# Fitting a minibinder to a mixed polar and nonpolar surface

A surface that mixes charged and oily groups poses a chemical problem: a binder must cover the nonpolar atoms without leaving the polar ones cut off from both water and a partner. The site considered here, on a transcription regulator from Thermococcaceae, presented arginines, histidines and threonines alongside leucines, mostly on helices. Every structure and effect described came from a predictive model's assessment of the interface, not from measurement.

Target sequence: MKVRDVLDKLDEKQKRTVMQCSETCSMPDLDREVDIHIDDEMIRFLKAISNPLRFRILKLLRDNWMCVCLISKILEQDQTLISHHLRTLKTLNLIDERKEGKMHFYRINRDVLEEYLAKVREGLV

Starting 64-residue minibinder: ESEIIRLMKRAYDEAENIDMATFIEISDAIAEKGAKEGMSEEDAAEFDRLYDEGIAIPKAKANQ

In silico complex, binder last:
């Protein structure tokens, strides 16, 4: 999408507004392509890790397999809330689950996390 | 029927109409309310079922 294509669709009043604004700020090259496409998967990842409790859970799970009980005690949070966040992380494939006996253990899926971080970098850097 | 489960059923009913990130945000808010007020074991199990079934809908659409 070129900036010129967007500006050519404006009516005369809108064009005057844009031209007045451009007198005080830099206008982009009108023939330059701008990429405003949003990768929904990247945005979903960013929203998922922006939850403070969910981010703390990920920090705990970085190097160790942990059960929900231990996570709940360390973070001093209700076990049902921790379990909810673990479900969300598993649904997004950000953590792995291992069952040993009656216990369920979780750890970061490093490959998936690195893939999402690469998408964020590619979209913004 | 508790208010937590009523809210989660409403989120489930909207799952066809919202994206996955929005469903997660709504579910987060409901889960936090439930943790603060306390949920019975029965309500916690029902919450988990509604979450799992509800999130599958926008997840499938995201993969198309």
């Amino acid at each position: 999408m070129k900036v010129r294509d967007v500006l050519d669709k404006l009516d005369e009043k809108q064009k005057r507004t844009v031209m007045q604004c451009s007198e005080t700020c830099s206008m982009p090259d009108l023939d330059r392509e701008v990429d405003i496409h949003i990768d929904d998967e990247m945005i979903r990842f960013l929203k998922a890790i922006s939850n403070p409790l969910r981010f703390r859970i990920l920090k705990l799970l970085r190097d160790n397999w942990m059960c929900v009980c231990l996570i709940s005690k360390i973070l001093e949070q209700d076990q049902t809330l921790i379990s909810h966040h673990l479900r969300t992380l598993k649904t997004l494939n950000l953590i792995d689950e291992r069952k040993e006996g009656k216990m369920h253990f979780y750890r970061i899926n490093r490959d998936v996390l690195e893939e999402y971080l690469a998408k964020v970098r590619e979209g913004l850097v | 029927e508790s208010e937590i489960i009523r809210l989660m059923k409403r989120a489930y009913d909207e799952a066809e109409n919202i994206d996955m990130a929005t469903f997660i945000e709504i579910s987060d808010a409901i889960a936090e309310k439930g943790a603060k007020e306390g949920m019975s074991e029965e309500d916690a199990a029902e919450f988990d079922r509604l979450y799992d079934e509800g999130i599958a809908i926008p997840k499938a659409k995201a993969n198309q």

The binder met the target with its second and third helices. On helix 2, Met20 and Ala21 lay against target Arg44, with Met20 also reaching Leu92, and Ile24 covered target Thr88 and Leu92. Binder Asp28 formed a salt bridge with target Arg54 and hydrogen bonds with Asn51 and His84. Farther along, binder Ala31, Glu32 and Ala35 faced a patch made of target His84, Leu81 and Asp78.

On helix 3, Phe47 and Tyr51 both met target His84, and the tyrosine extended over Arg87 and Thr88. Binder Asp48 and Asp52 paired with target Arg87, while Ile55 and Lys59 rested on target Thr91. This design was the first baseline, the best design so far from which each mutant was made and against which it was compared.

## S27T and D48N

With S27T and D48N, predicted affinity rose. Binder Asn48 stayed against target Arg87, exchanging the aspartate's salt bridge for a hydrogen bond, while Thr27 only grazed target His84, as the serine had. Binder Met20 lost contact with target Leu92. A neutral amide may have sufficed because binder Asp52 already offered the arginine a countercharge, although neither change was tested alone. Both were carried into the new baseline.

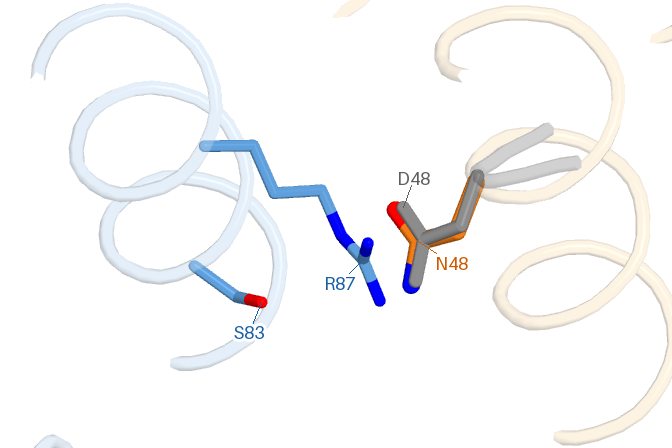
D48N beside target Ser83 and Arg87, with the old side chain in gray, the new one in orange and target residues in blue. Only one of the repeated predictions is pictured each time, with dashes for its possible hydrogen bonds; a bond that most other predictions lack is treated as absent in the text.

## E25T and A62R

Predicted affinity fell for the mutant carrying E25T and A62R. Binder Glu25 had formed a salt bridge with target Lys47, which the short, neutral threonine hardly reached. Arg62 found a contact with target Ile43, but binder Ile24 left target Leu92, and Lys59 lost its packing and backbone hydrogen bond at target Thr91. These losses plausibly outweighed the gains, and the baseline stood.

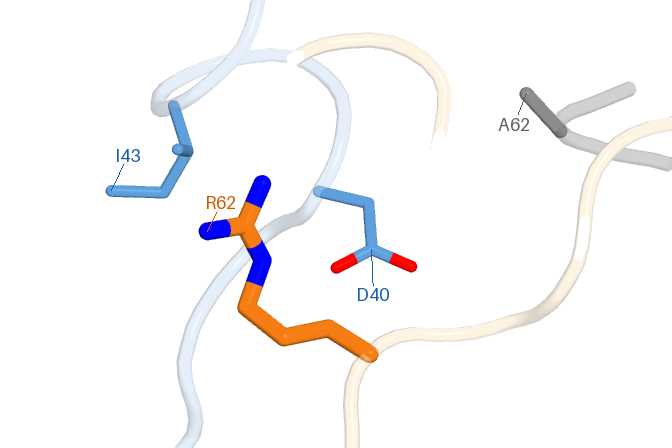
A62R near target Asp40 and Ile43, with the old binder laid onto the new pose.

## E32L and N48R

Combining E32L with N48R made predicted affinity fall sharply. Where binder Asn48 had hydrogen-bonded to target Arg87, the new arginine placed one positive charge beside another, a likely source of repulsion. Leu32, though more hydrophobic than glutamate, made less contact with target Leu81. Binder Ile24 and Lys59 again lost their holds on target Leu92 and Thr91. Neither change was kept.

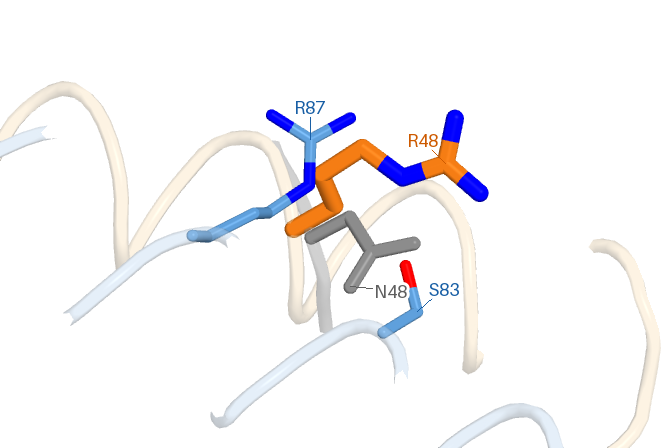
N48R with target Ser83 and Arg87.

## A31S and N48W

A31S and N48W together brought a large fall in predicted affinity. In the baseline, binder Ala31 had rested on target His84 and Asn48 on target Arg87. The mutant could not be placed reliably on the target, so its contacts were unknown. A bulky indole might have been hard to fit beside the arginine, but the serine could also have contributed.

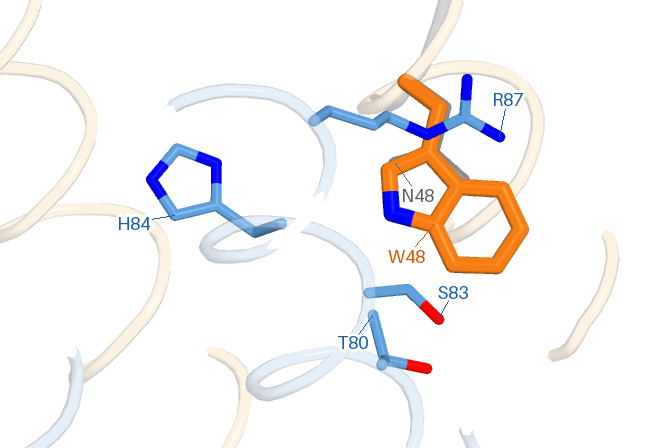
N48W with target Thr80, Ser83, His84 and Arg87.

## M39Q and N48Y

When M39Q accompanied N48Y, predicted affinity fell. Binder Tyr48 lay across target Thr80, Ser83 and Arg87, and hydrogen-bonded to the Thr80 backbone in place of the arginine. In the binder's loop, Gln39 retained little of methionine's contact with target Thr80. A wider reach from position 48 was therefore not enough to improve this mutant, and the asparagine stayed.

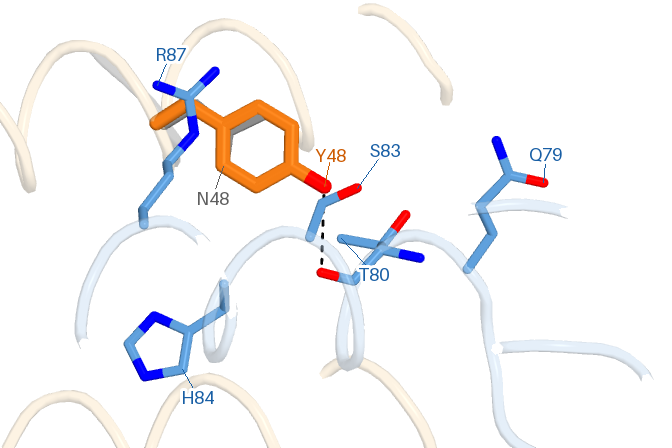
N48Y among target Gln79, Thr80, Ser83, His84 and Arg87.

## Y51F and P58I

The next mutant carried Y51F and P58I, and its predicted affinity rose. Binder Phe51 kept the ring's contacts with target His84, Arg87 and Thr88 while giving up the hydrogen bond to Thr88. A hydroxyl must shed water to enter an interface, and this bond may not have repaid that cost.

Binder position 58 made no lasting contact before or after, so any effect there was presumably indirect. Target Thr91 lost binder Lys59 as a partner and gained Met20. Both changes entered the baseline.

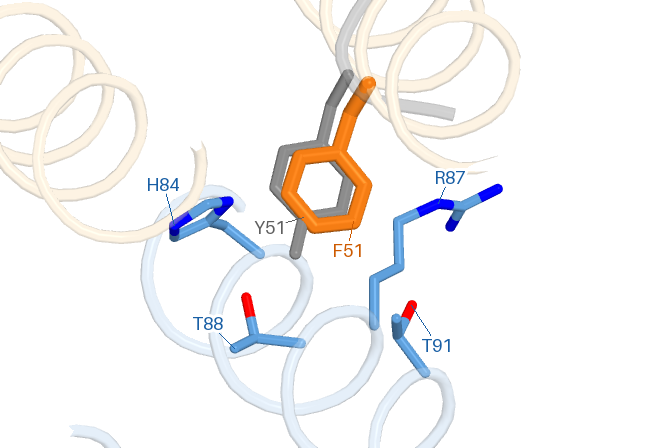
Y51F with target His84, Arg87, Thr88 and Thr91.

## I24W and A31L

Predicted affinity fell steeply with I24W and A31L. Binder Trp24 kept the contacts with target Thr88 and Leu92, added Arg44 and Ala48, and hydrogen-bonded to Thr91. Leu31 spread from target His84 to Thr80 and Leu81. However, binder Met20 came away from target Arg44 and Thr91, and Glu32 from target Leu81. The larger side chains may have won their contacts by displacing their neighbors, and both were discarded.

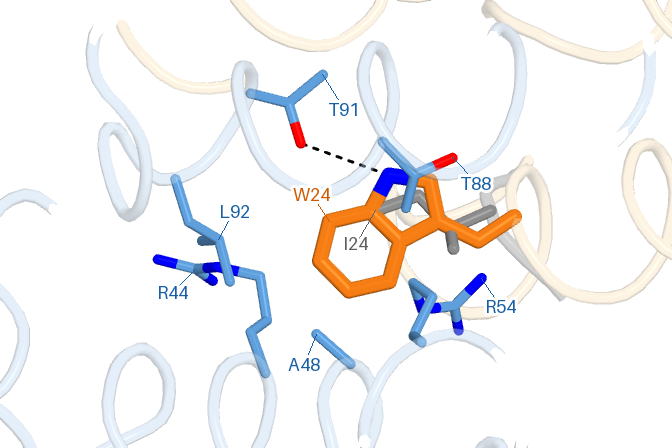
I24W among target Arg44, Ala48, Arg54, Thr88, Thr91 and Leu92.

## R10K and F51Y

R10K, paired with the reversion F51Y, caused predicted affinity to fall. Binder Tyr51 recovered its hydrogen bond to target Thr88 and kept the same packing partners, whereas position 10, on helix 1, had no persistent contact with the target. Phenylalanine had now outperformed tyrosine alongside two different accompanying changes, which suggested that the hydroxyl itself was unfavorable. Phe51 remained.

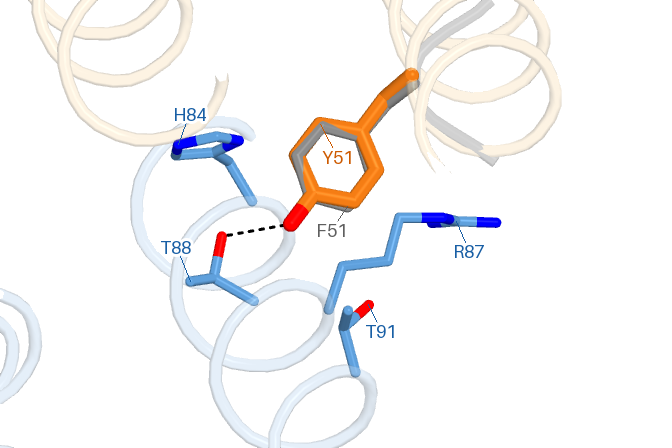
F51Y with target His84, Arg87, Thr88 and Thr91.

## E32W and F51V

For E32W with F51V, the fall in predicted affinity was large. The changes replaced binder Glu32, which had leaned on target Leu81, and the ring that had spanned target His84, Arg87 and Thr88. No dependable bound arrangement emerged. Valine was probably too short to cover the same surface, though its effect could not be separated from the tryptophan's.

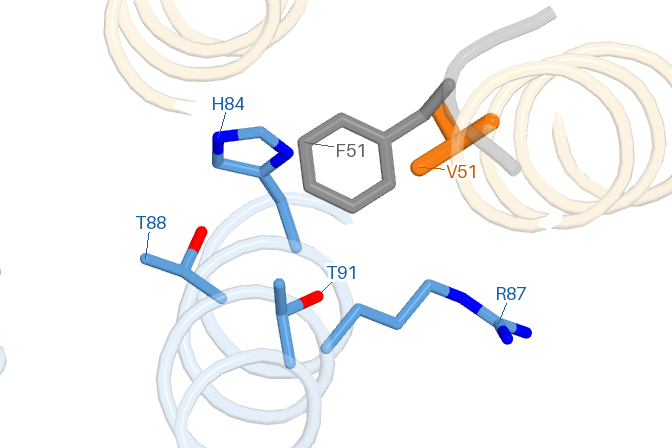
F51V with target His84, Arg87, Thr88 and Thr91.

## I24W and T27Q

I24W appeared again, now with T27Q, and predicted affinity fell far below the baseline. Binder Gln27 merely brushed target His84, as threonine had. Trp24 made the same expanded contacts as before, and binder Met20 again lost target Thr91. The repeated pattern implicated the tryptophan, perhaps because its rigid rings altered how helix 2 was seated.

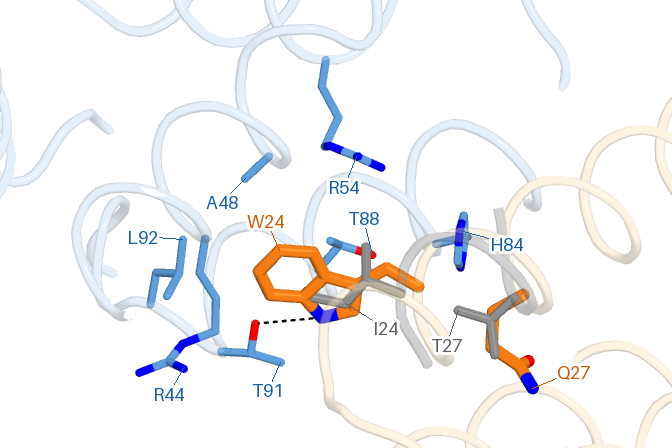
I24W and T27Q with target Arg44, Ala48, Arg54, His84, Thr88, Thr91 and Leu92.

## D28N and F47L

Introducing D28N and F47L led to a steep fall in predicted affinity. Binder Asp28 had linked target Arg54, Asn51 and His84, and Phe47 had lain against the same histidine. Asparagine cannot form a salt bridge, and leucine lacks a flat aromatic face. Either loss could have mattered, but the mutant's placement was too uncertain to show its contacts.

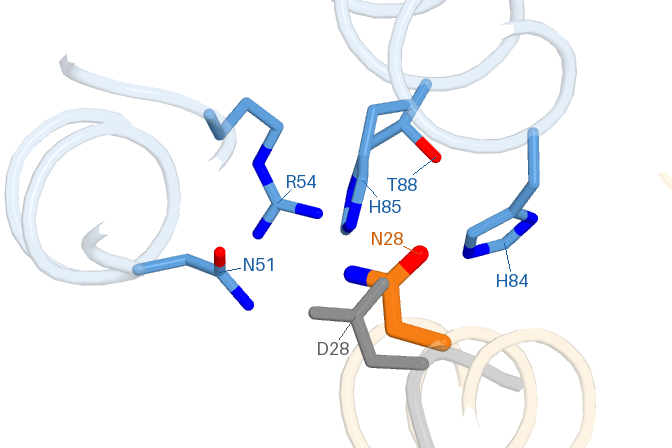
D28N with target Asn51, Arg54, His84, His85 and Thr88, the mutant laid onto the earlier design's pose.

## I24T and K59Y

Predicted affinity fell greatly after I24T and K59Y. Binder Ile24 had covered target Thr88 and Leu92, whereas the smaller, polar threonine only skimmed Arg54 and Thr88. Tyr59 gained a hydrogen bond to the backbone of target Thr91, which also exchanged binder Met20 for Phe51 as a neighbor. The new bond apparently could not make up for the lost nonpolar packing.

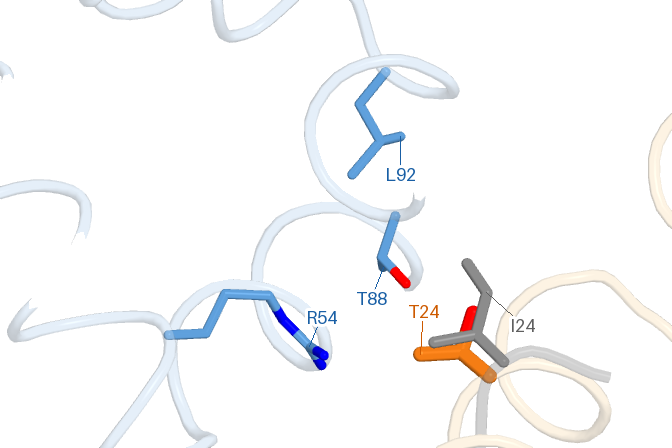
I24T with target Arg54, Thr88 and Leu92.

## I24T and M39Y

Pairing I24T with M39Y also made predicted affinity fall sharply. Binder Tyr39 settled against target Thr80, which methionine scarcely reached in this baseline, but Thr24 again failed to cover target Thr88 and Leu92. Together with the tryptophan mutants, this suggested that position 24 needed both hydrophobicity and moderate size. Ile24 was retained.

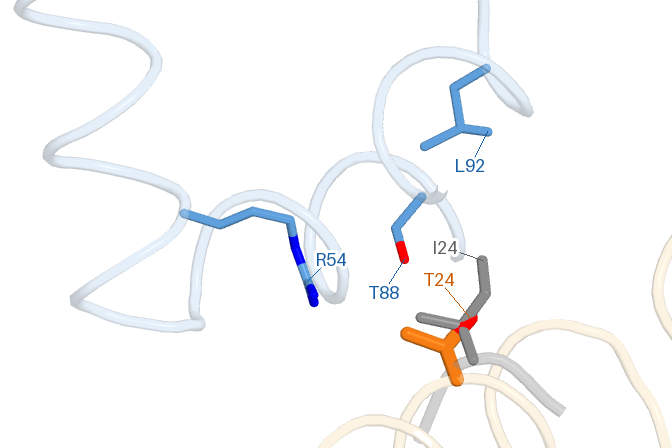
I24T, from the mutant with M39Y, beside target Arg54, Thr88 and Leu92.

## E32Y and D52W

The mutant with E32Y and D52W showed a large fall in predicted affinity. Binder Trp52 lay against target Arg87 but could not replace the aspartate's salt bridge, and Tyr32 kept little contact with target Leu81. With binder position 48 already neutral, the arginine had lost its remaining acidic partner, which may account for part of the fall.

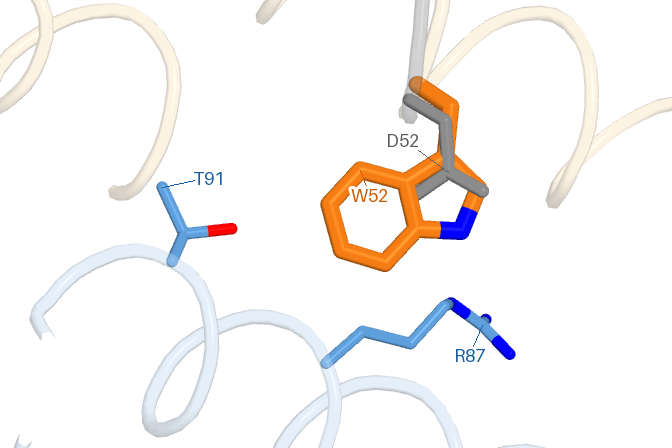
D52W with target Arg87 and Thr91.

## E32I and M39Y

With E32I and M39Y, predicted affinity fell heavily. Binder Tyr39 again met target Thr80, while Ile32 largely withdrew from target Leu81. These modest differences did not explain so large an effect. Every hydrophobic replacement of binder Glu32 had fared badly, although each had come with a second change. The baseline was unchanged.

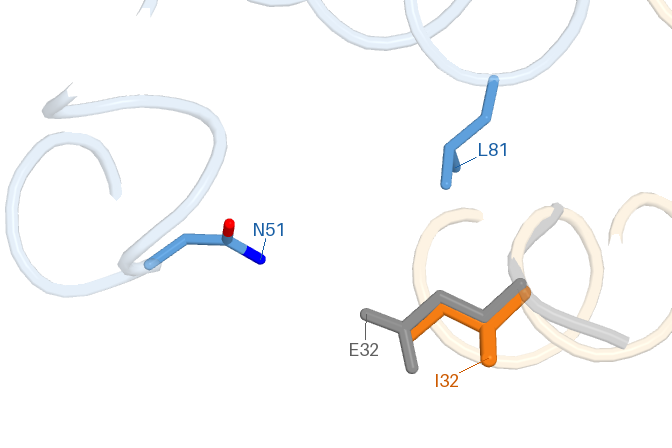
E32I with target Asn51 and Leu81.

## F51M and D52E

F51M and D52E produced a steep fall in predicted affinity. Binder Phe51 and Asp52 had both engaged target Arg87, one by packing and the other by charge. The mutant gave no trustworthy complex to inspect. Methionine preserved hydrophobicity and glutamate preserved charge, so altered shape or added flexibility may have been responsible.

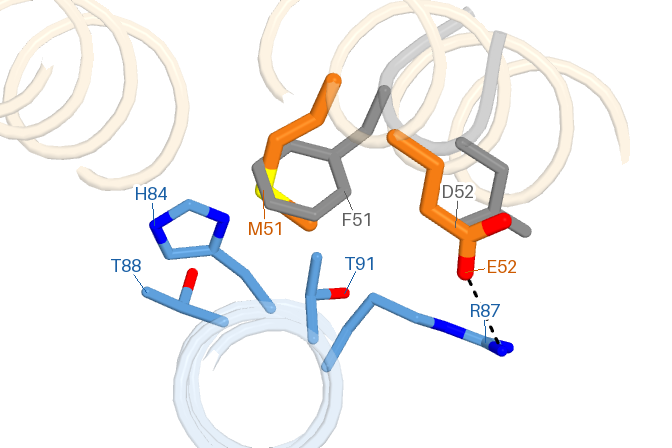
F51M and D52E with target His84, Arg87, Thr88 and Thr91.

## A31M and A35V

When A31M was combined with A35V, predicted affinity rose. Binder Ala31 had touched only target His84, but methionine also reached Thr80 and Leu81. One helical turn away, Val35 kept the contacts with target Asp78 and Leu81 using a larger side chain. Binder Ala21 regained target Arg44, while Glu32 left target Leu81, hinting that the glutamate's value lay in something other than that contact.

Fuller coverage around target Leu81 was a plausible cause of the gain, though neither change could take sole credit. Leucine at binder position 31 had reached the same target residues, but only in the company of Trp24. Both changes were kept.

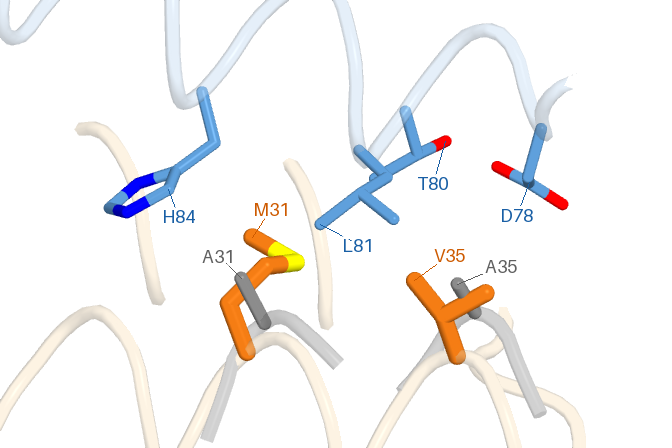
A31M and A35V with target Asp78, Thr80, Leu81 and His84.

## The final design

This last mutant was the best overall. It carried S27T, A31M, A35V, D48N, Y51F and P58I, its interface was modelled with confidence, and its predicted affinity stood far above that of the start.

Final sequence: ESEIIRLMKRAYDEAENIDMATFIEITDAIMEKGVKEGMSEEDAAEFNRLFDEGIAIIKAKANQ

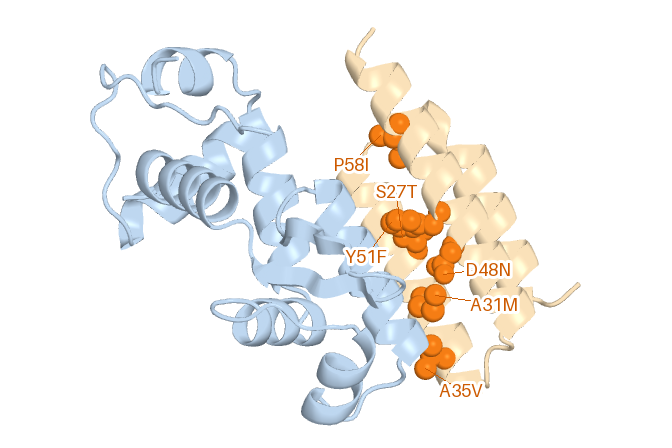
The final complex, with the target in pale blue, the binder in pale orange and side chains that differ from the start as orange spheres.

## What this target wants from a binder

On helix 2, the predictions favored a medium-sized hydrophobic residue, Ile24, over target Thr88 and Leu92, and the larger nonpolar pair Met31 and Val35 around target Leu81. Between them, binder Asp28 supplied a charge for target Arg54 and a hydrogen bond to His84. On helix 3, they favored plain aromatic rings, Phe47 and Phe51, against target His84, with a compact, neutral Asn48 and an acidic Asp52 beside target Arg87. Binder Met20, Ala21 and Ile55 completed the interface around target Arg44 and Thr91.

The predictions argued against tryptophan or threonine at binder position 24, hydrophobic replacements for Glu32, bulky or positive residues at 48, and adding a hydroxyl or removing the ring at 51. Mutants lacking the acid at 25, 28 or 52 also fared worse. Because changes came in pairs, these preferences remained inferences, best supported at positions 24 and 51. Overall, the predictions favored well-fitted nonpolar side chains and acidic partners for target Arg54 and Arg87 over simply adding contacts or hydrogen bonds.